# Mutating a minibinder against Abnormal spindle-like microcephaly-associated protein

The target was Abnormal spindle-like microcephaly-associated protein from Eubrachyura, possibly a single domain of it.

Target sequence: MLQLLLCYNPLWLRVAMETVYGELLHLASNSDITGITHYLINRLLNNPDIAAAHAHPTVPHCYRPGYEAAIKTFQLKKFLLLVLFLDRAKEARLIDHDPCLFRKNSEHKTSRDILVAFAMHFLQGIGDITKHLAHLGYIVSHRQAFLDEFDFAVTNLPTDLRCGVRLA

Starting binder: SEAEIESLLSQVKEATQAFQALLDSGNHHSHHFFRELRRIEREYRRIRRELEKFDADKNFDVKLALILIDALITDDEDDERDRRKR

This is the structural model for those sequences.
Amino acid sequence: MLQLLLCYNPLWLRVAMETVYGELLHLASNSDITGITHYLINRLLNNPDIAAAHAHPTVPHCYRPGYEAAIKTFQLKKFLLLVLFLDRAKEARLIDHDPCLFRKNSEHKTSRDILVAFAMHFLQGIGDITKHLAHLGYIVSHRQAFLDEFDFAVTNLPTDLRCGVRLA
Amino acid sequence: SEAEIESLLSQVKEATQAFQALLDSGNHHSHHFFRELRRIEREYRRIRRELEKFDADKNFDVKLALILIDALITDDEDDERDRRKR
């Protein structure tokens, strides 16, 4: 799960997290992968409220039945919100200079590959999740081309970029 | 109730297709665009309320539809204003 999200450009990933969680992240820069990873662990992989709701009454660090289902449902929702937001935001050019959605060295270069890899490891038995999304009318479309990675037109207006992003 | 779920999922598909067609139209500043956008958002919110009556743990498509609706609409500020309107 975490490895799949770290395929994304940190700038895009910061925007997605700020939007989905409704909070500003305190990062050293828009390229602060360590800081983003810390937030992903605390906001996506862990949920103190679910842990407290399922804490075993007498055995420390154990959970009552239903915890694994509850935490996996939470993780599924947040993961999908992030991935679908990123796919839609990139296609809508939410960031004015339109940076690449994925890091150059990422293993995956399409939103479809991210979703399929996630479903294979965490959603056994449902098949191709992109077909389920298409049944609901959402077509996962973004693919990062090799030539897009050589377009390094960089905007020197970080403040204007942030203002544009916050309107989401 | 399986029939109710399939009807609601079909309504999600129709709303999503209408939303995509509206975005592709290029008329993003017209009165018609904003009127249609609000109609589609009301449709999504109605469908979400109906889908929330079902156990999402028993039906992956219901769970996925709820997530998709949340991803496609802005919900917090508009919901708050709607609750405060008289």

All structures and binding outcomes were computed rather than measured, with each design judged from its predicted complex.

## 1. D to L at position 75, D to Y at position 82

Put simply, D to L at position 75 with D to Y at position 82 made the binder stick more tightly in the prediction. Neither aspartate, both on helix 3, had made steady target contact. In a shifted pose, L75 lay against target F85, R88 and A89, while Y82 found no lasting partner. Covering that largely nonpolar patch with leucine was a plausible cause, although the mutations were not tested separately. This design became the reference, the best so far and the basis for further mutations.

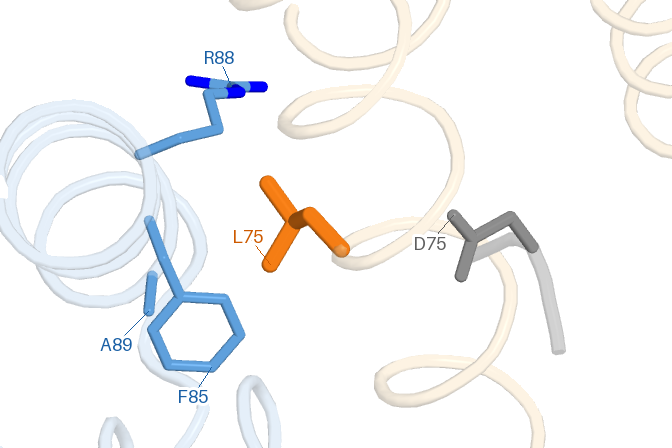
D to L at position 75 beside target F85, R88 and A89, with the old binder laid onto the new pose, the old side chain gray, the new one orange and target residues blue. Each close-up shows one of several predicted models, with close polar atoms joined by dashes; the discussion ignores those that don't recur across predictions.

## 2. L to F at position 64

L to F at position 64 was expected to lower affinity. On helix 3, the leucine had nestled against target H132, L133 and L136. With phenylalanine, the binder could not be placed reliably, so its contacts were unknown. The larger, flat ring probably fitted this site poorly, and the reference kept L64.

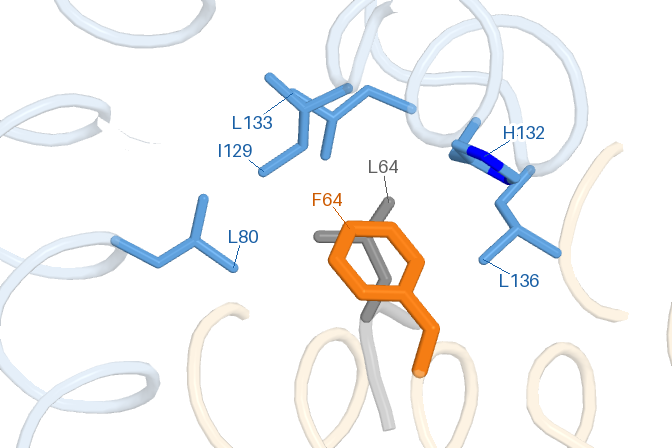
L to F at position 64, with target L80, I129, H132, L133 and L136.

## 3. Y to R at position 82, K to R at position 85

When the binder carried Y to R at position 82 and K to R at position 85, its predicted affinity held about steady. Both sat late in helix 3, where neither residue at 82 had a consistent partner. The pose moved, and position 85 went from grazing target A168 to grazing target G22, E23 and L24. Such light contacts presumably contributed little, and neither mutation was kept.

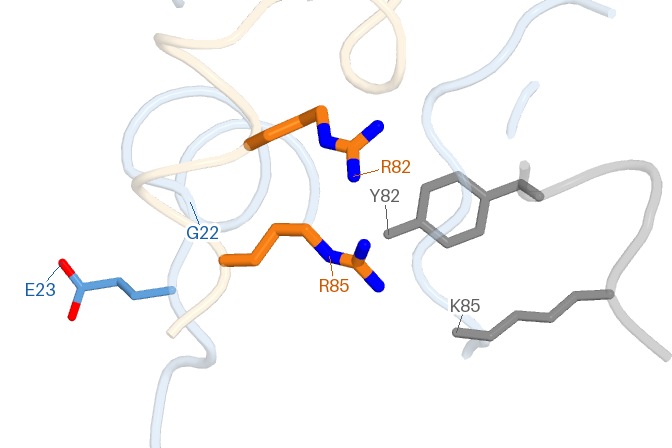
K to R at position 85 and Y to R at position 82, with target G22 and E23 and the old binder laid onto the new pose.

## 4. A to L at position 65, L to G at position 68

A to L at position 65 together with L to G at position 68 greatly weakened modelled binding. Both helix 3 residues had rested on target L136, and L68 also on target Y138. The variant gave no trustworthy pose. Leucine might have crowded the space alanine occupied, while glycine removed a nonpolar side chain and could have loosened the helix. Either could explain the loss, and both were discarded.

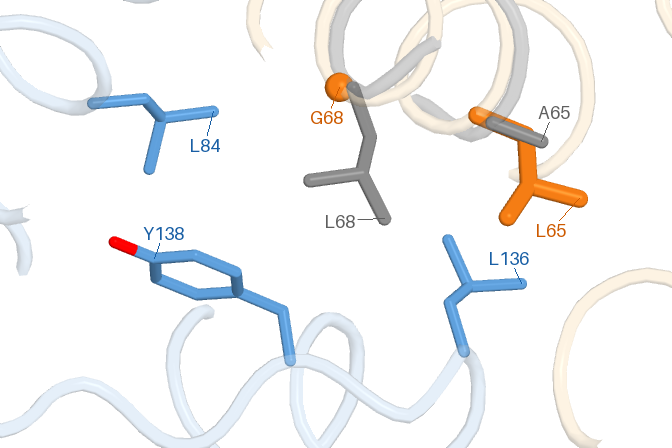
L to G at position 68 and A to L at position 65, laid onto the earlier pose, with target L84, L136 and Y138.

## 5. L to W at position 64

For L to W at position 64, the computed verdict was strongly destabilizing for binding. Leucine's packing against target H132, L133 and L136 gave way to an uncertain pose. Tryptophan is bulkier than phenylalanine and fared worse still, suggesting limited room at this site. The reference was unchanged.

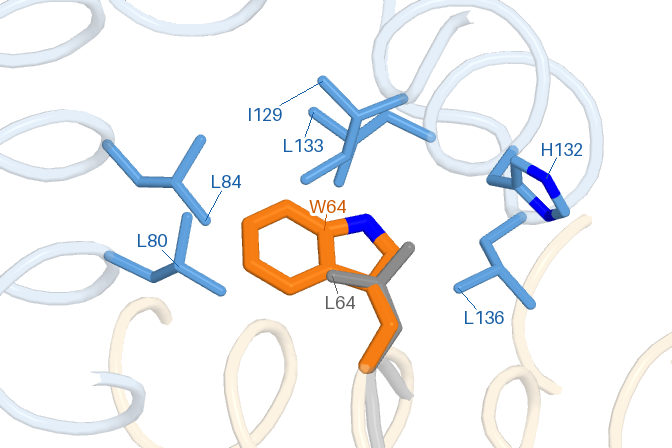
L to W at position 64, laid onto the earlier pose, with target L80, L84, I129, H132, L133 and L136.

## 6. L to I at position 9, L to D at position 75

The takeaway for L to I at position 9 with L to D at position 75 was that predicted binding deteriorated. L9 on helix 1 had touched target L136, and L75 had covered target F85, R88 and A89. No dependable pose emerged for the variant. A penalty for returning charge to that patch would agree with design 1, but isoleucine's different branching could also have mattered. Both leucines stayed.

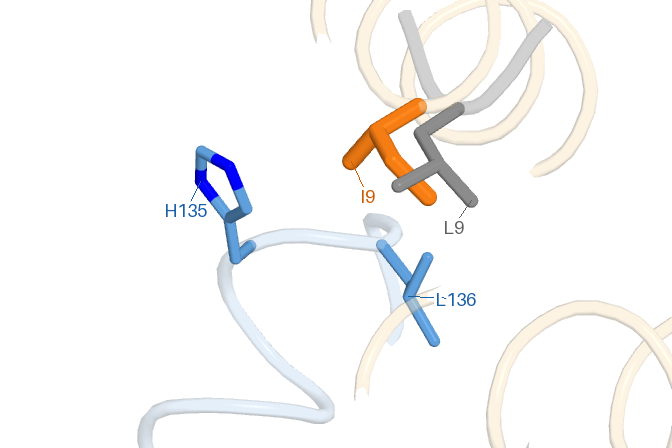
L to I at position 9, with target H135 and L136.

## 7. D to R at position 24

In short, D to R at position 24 gave the binder a tighter predicted hold. The aspartate on helix 1 had lacked a steady partner, whereas arginine formed a salt bridge with target E91 and a hydrogen bond to target S141. As the pose shifted, binder Q20 gained a hydrogen bond to the backbone of target I139, and binder F60 left target L123. The benefit could have come from the new bonds or from removing a negative charge near E91. This design became the reference.

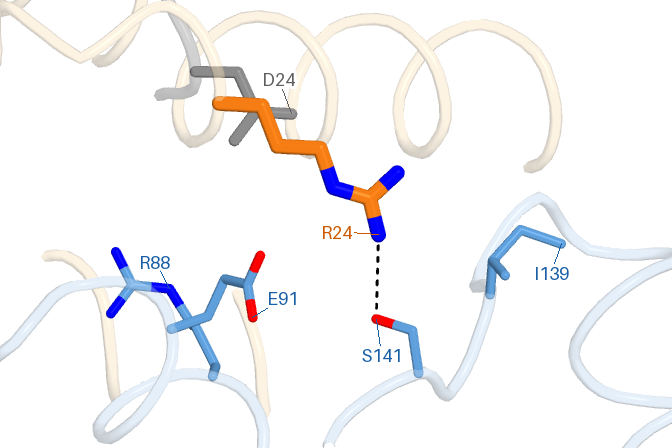
D to R at position 24, with target R88, E91, I139 and S141.

## 8. F to Y at position 60, Y to R at position 82

F to Y at position 60 with Y to R at position 82 was expected to lower affinity sharply. F60 on helix 3 had met target I126 and H132, but tyrosine kept only I126. Binder Y82 by now leaned on target L167, and arginine preserved that contact while adding a hydrogen bond to target T19. Tyrosine's hydroxyl may have been unwelcome beside the nonpolar I126. R82 had been tolerated in design 3, but its contacts differed here, so it could not be ruled out. Neither mutation was kept.

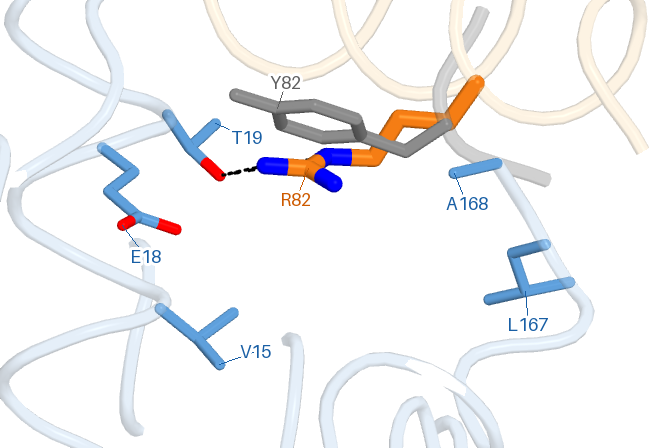
Y to R at position 82, with target V15, E18, T19, L167 and A168 and the old binder laid onto the new pose.

## 9. K to T at position 63

With K to T at position 63, the binder's computed affinity stayed about level. The helix 3 lysine had only brushed target T73 and L76, and threonine made no stable contact. Elsewhere, binder F60 regained target L123. Position 63 appeared peripheral, and the reference retained lysine.

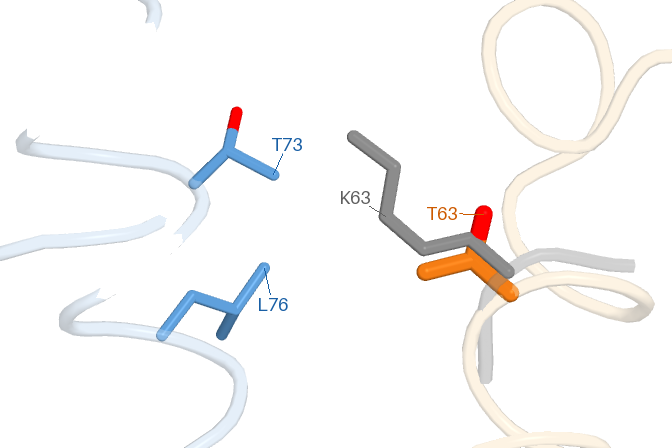
K to T at position 63, with target T73 and L76.

## 10. K to F at position 13

K to F at position 13 weakened predicted binding. On helix 1, lysine had lain along target H135, L136 and G137, while phenylalanine reached only the last two. The pose shifted, separating binder Q20 from target Y138 and binder I67 from target L80, and breaking the salt bridge from binder R24 to target E91. The rigid ring perhaps could not follow the surface as flexible lysine had. K13 remained.

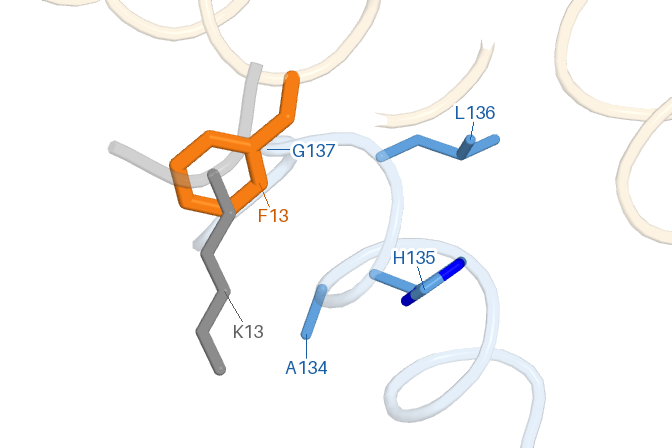
K to F at position 13, with target A134, H135, L136 and G137.

## 11. L to V at position 64

The modelled verdict on L to V at position 64 was a large loss of binding. Valine still met target L133 and L136 but no longer reached H132. It is shorter than leucine and less favorable in a helix. Since smaller and larger replacements had all lost ground, the site seemed to select for leucine's shape as well as its nonpolar character. The reference stood.

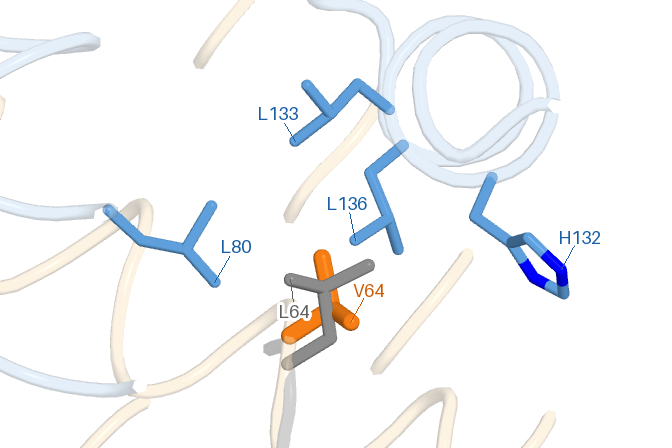
L to V at position 64, with target L80, H132, L133 and L136.

## 12. F to W at position 60

The upshot of F to W at position 60 was poorer predicted binding. Tryptophan kept target I126 and exchanged target H132 for L123, while neighboring binder D61 lost its hydrogen bond to H132. Tyrosine at 60 had also lost H132, which hinted that phenylalanine suited this site by engaging that histidine. F60 was retained.

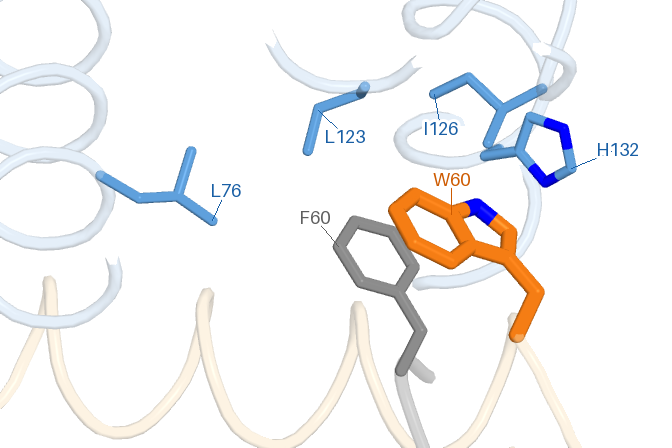
F to W at position 60, with target L76, L123, I126 and H132.

## 13. D to T at position 78, R to Q at position 86

Put simply, D to T at position 78 with R to Q at position 86 made the modelled binder stick more tightly. On helix 3, D78 had touched only target T19, and threonine added target F85 and L94. In the terminal loop, R86 had lacked a steady contact, while glutamine skimmed target D96. Binder Q20 lost its contacts with target Y138 and I139. Uncharged threonine, with its methyl group, plausibly suited the nonpolar neighbors better, though its share of the gain was not isolated. Both mutations entered the reference.

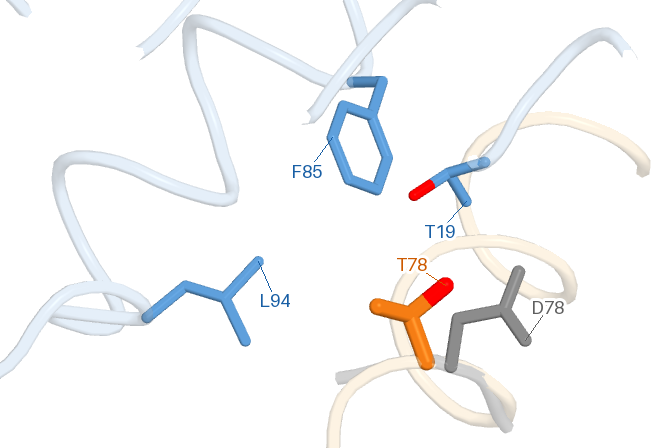
D to T at position 78, with target T19, F85 and L94.

## 14. D to I at position 79

D to I at position 79 was expected to raise affinity greatly. The helix 3 aspartate had grazed target L94, and isoleucine only lightly touched target A92 and L94, too little to explain so large a gain. Elsewhere, binder L23 settled against target R88 and A92, and binder L68 against target L84, while binder D70 lost its salt bridge with target K77. Removing a charge beside nonpolar residues may have let both helices seat better. This design became the reference.

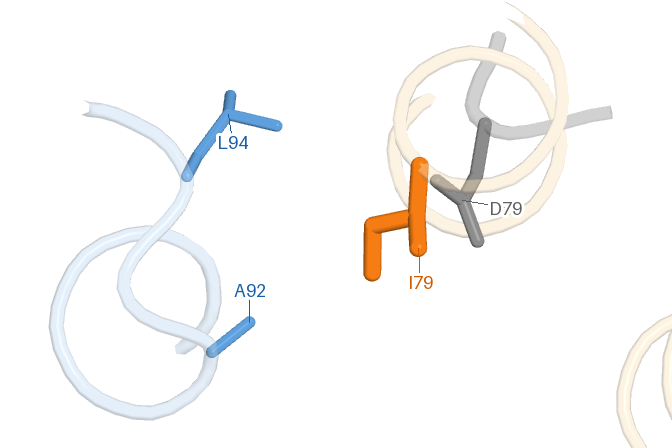
D to I at position 79, with target A92 and L94.

## 15. E to R at position 6

When the binder carried E to R at position 6, predicted affinity hardly moved. The helix 1 glutamate had made glancing contact with target H135, and arginine had no regular partner. Tolerance of a charge reversal suggested a position at the rim of the interface. The mutation was not carried forward.

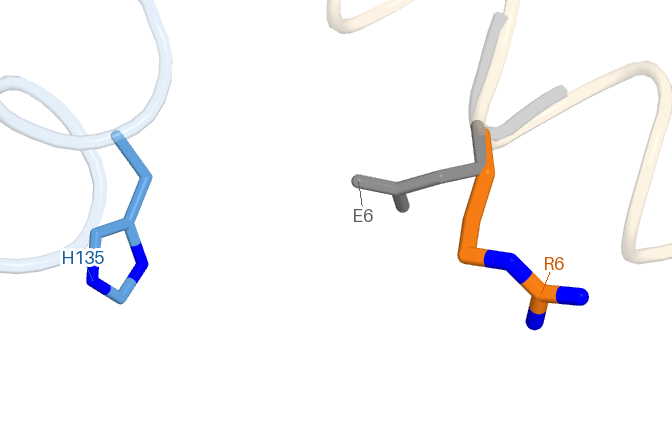
E to R at position 6, with target H135.

## 16. L to I at position 75, I to F at position 79

L to I at position 75 combined with I to F at position 79 weakened computed binding. I75 held target F85 and R88 but lost A89, and F79 pressed on target A92 in place of isoleucine's light contacts. The packing that binder L23 and L68 had gained in design 14 disappeared, although binder Q20 recovered target Y138 and I139, and binder I67 met target L76. Altered branching at 75 or added bulk at 79 might have disturbed the seating of the helices. Neither was kept.

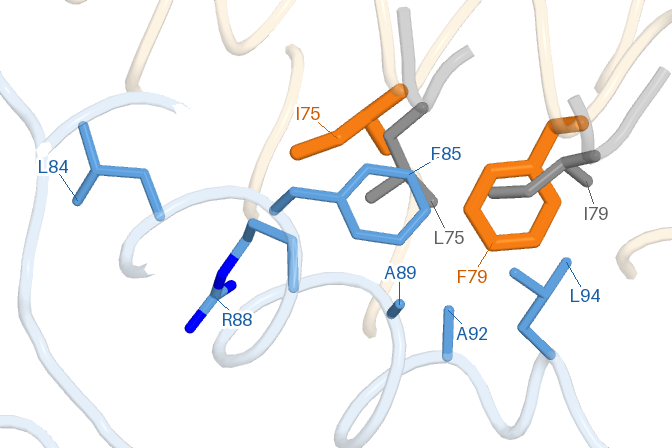
L to I at position 75 and I to F at position 79, with target L84, F85, R88, A89, A92 and L94.

## 17. R to T at position 24

For R to T at position 24, the predicted verdict was roughly neutral. Arginine's salt bridge with target E91 vanished, and threonine made no steady contact in its place. The bridge therefore seemed dispensable in this background, and the gain in design 7 may have owed more to removing aspartate. The reference kept R24.

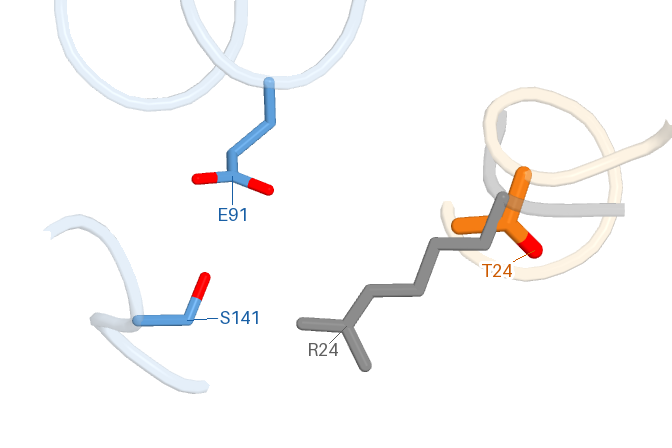
R to T at position 24, with target E91 and S141.

## The best design and what the predictions favored

Design 14 was the best overall, with far better predicted binding than the start. It carried D to R at position 24, D to L at 75, D to T at 78, D to I at 79, D to Y at 82 and R to Q at 86.

Final binder: SEAEIESLLSQVKEATQAFQALLRSGNHHSHHFFRELRRIEREYRRIRRELEKFDADKNFDVKLALILIDALITLDETIERYRRKQ

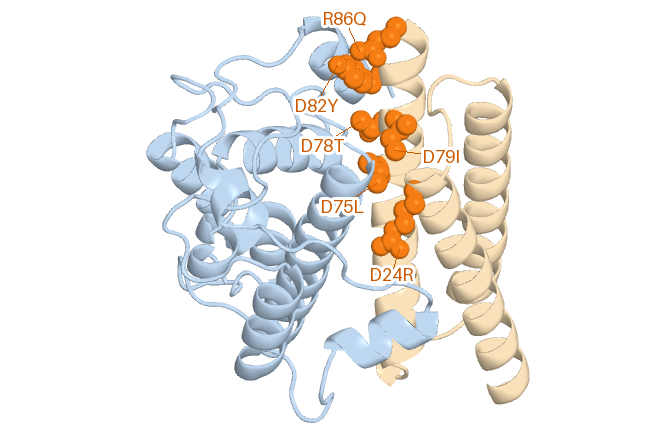
The final complex, with the target pale blue, the binder pale orange and side chains that differ from the start as orange spheres.

The predictions favored a largely nonpolar face built from helices 1 and 3. In the confidently modelled final complex, binder L9, V12, K13, L64, A65 and L68 surrounded target L136, and binder T16 hydrogen-bonded to its backbone. Binder F60 and D61 engaged target H132, while binder I67 and A71 covered target L80, L81 and L84. Among the residues tried, leucine was preferred at 64, phenylalanine at 60 and flexible lysine at 13.

Near target F85, A89, A92 and L94, the predictions favored uncharged side chains of moderate size: isoleucine at 79 and, on evidence from paired mutations, leucine at 75 and threonine at 78. Position 24 accepted arginine or threonine, and positions 6, 63 and 85 tolerated the changes tried.

The predictions argued against aspartate at 24 and 79, and probably at 75 and 78. They also disfavored resizing L64, enlarging F60, phenylalanine at 13, leucine at 65 paired with glycine at 68, and isoleucine at 75 paired with phenylalanine at 79.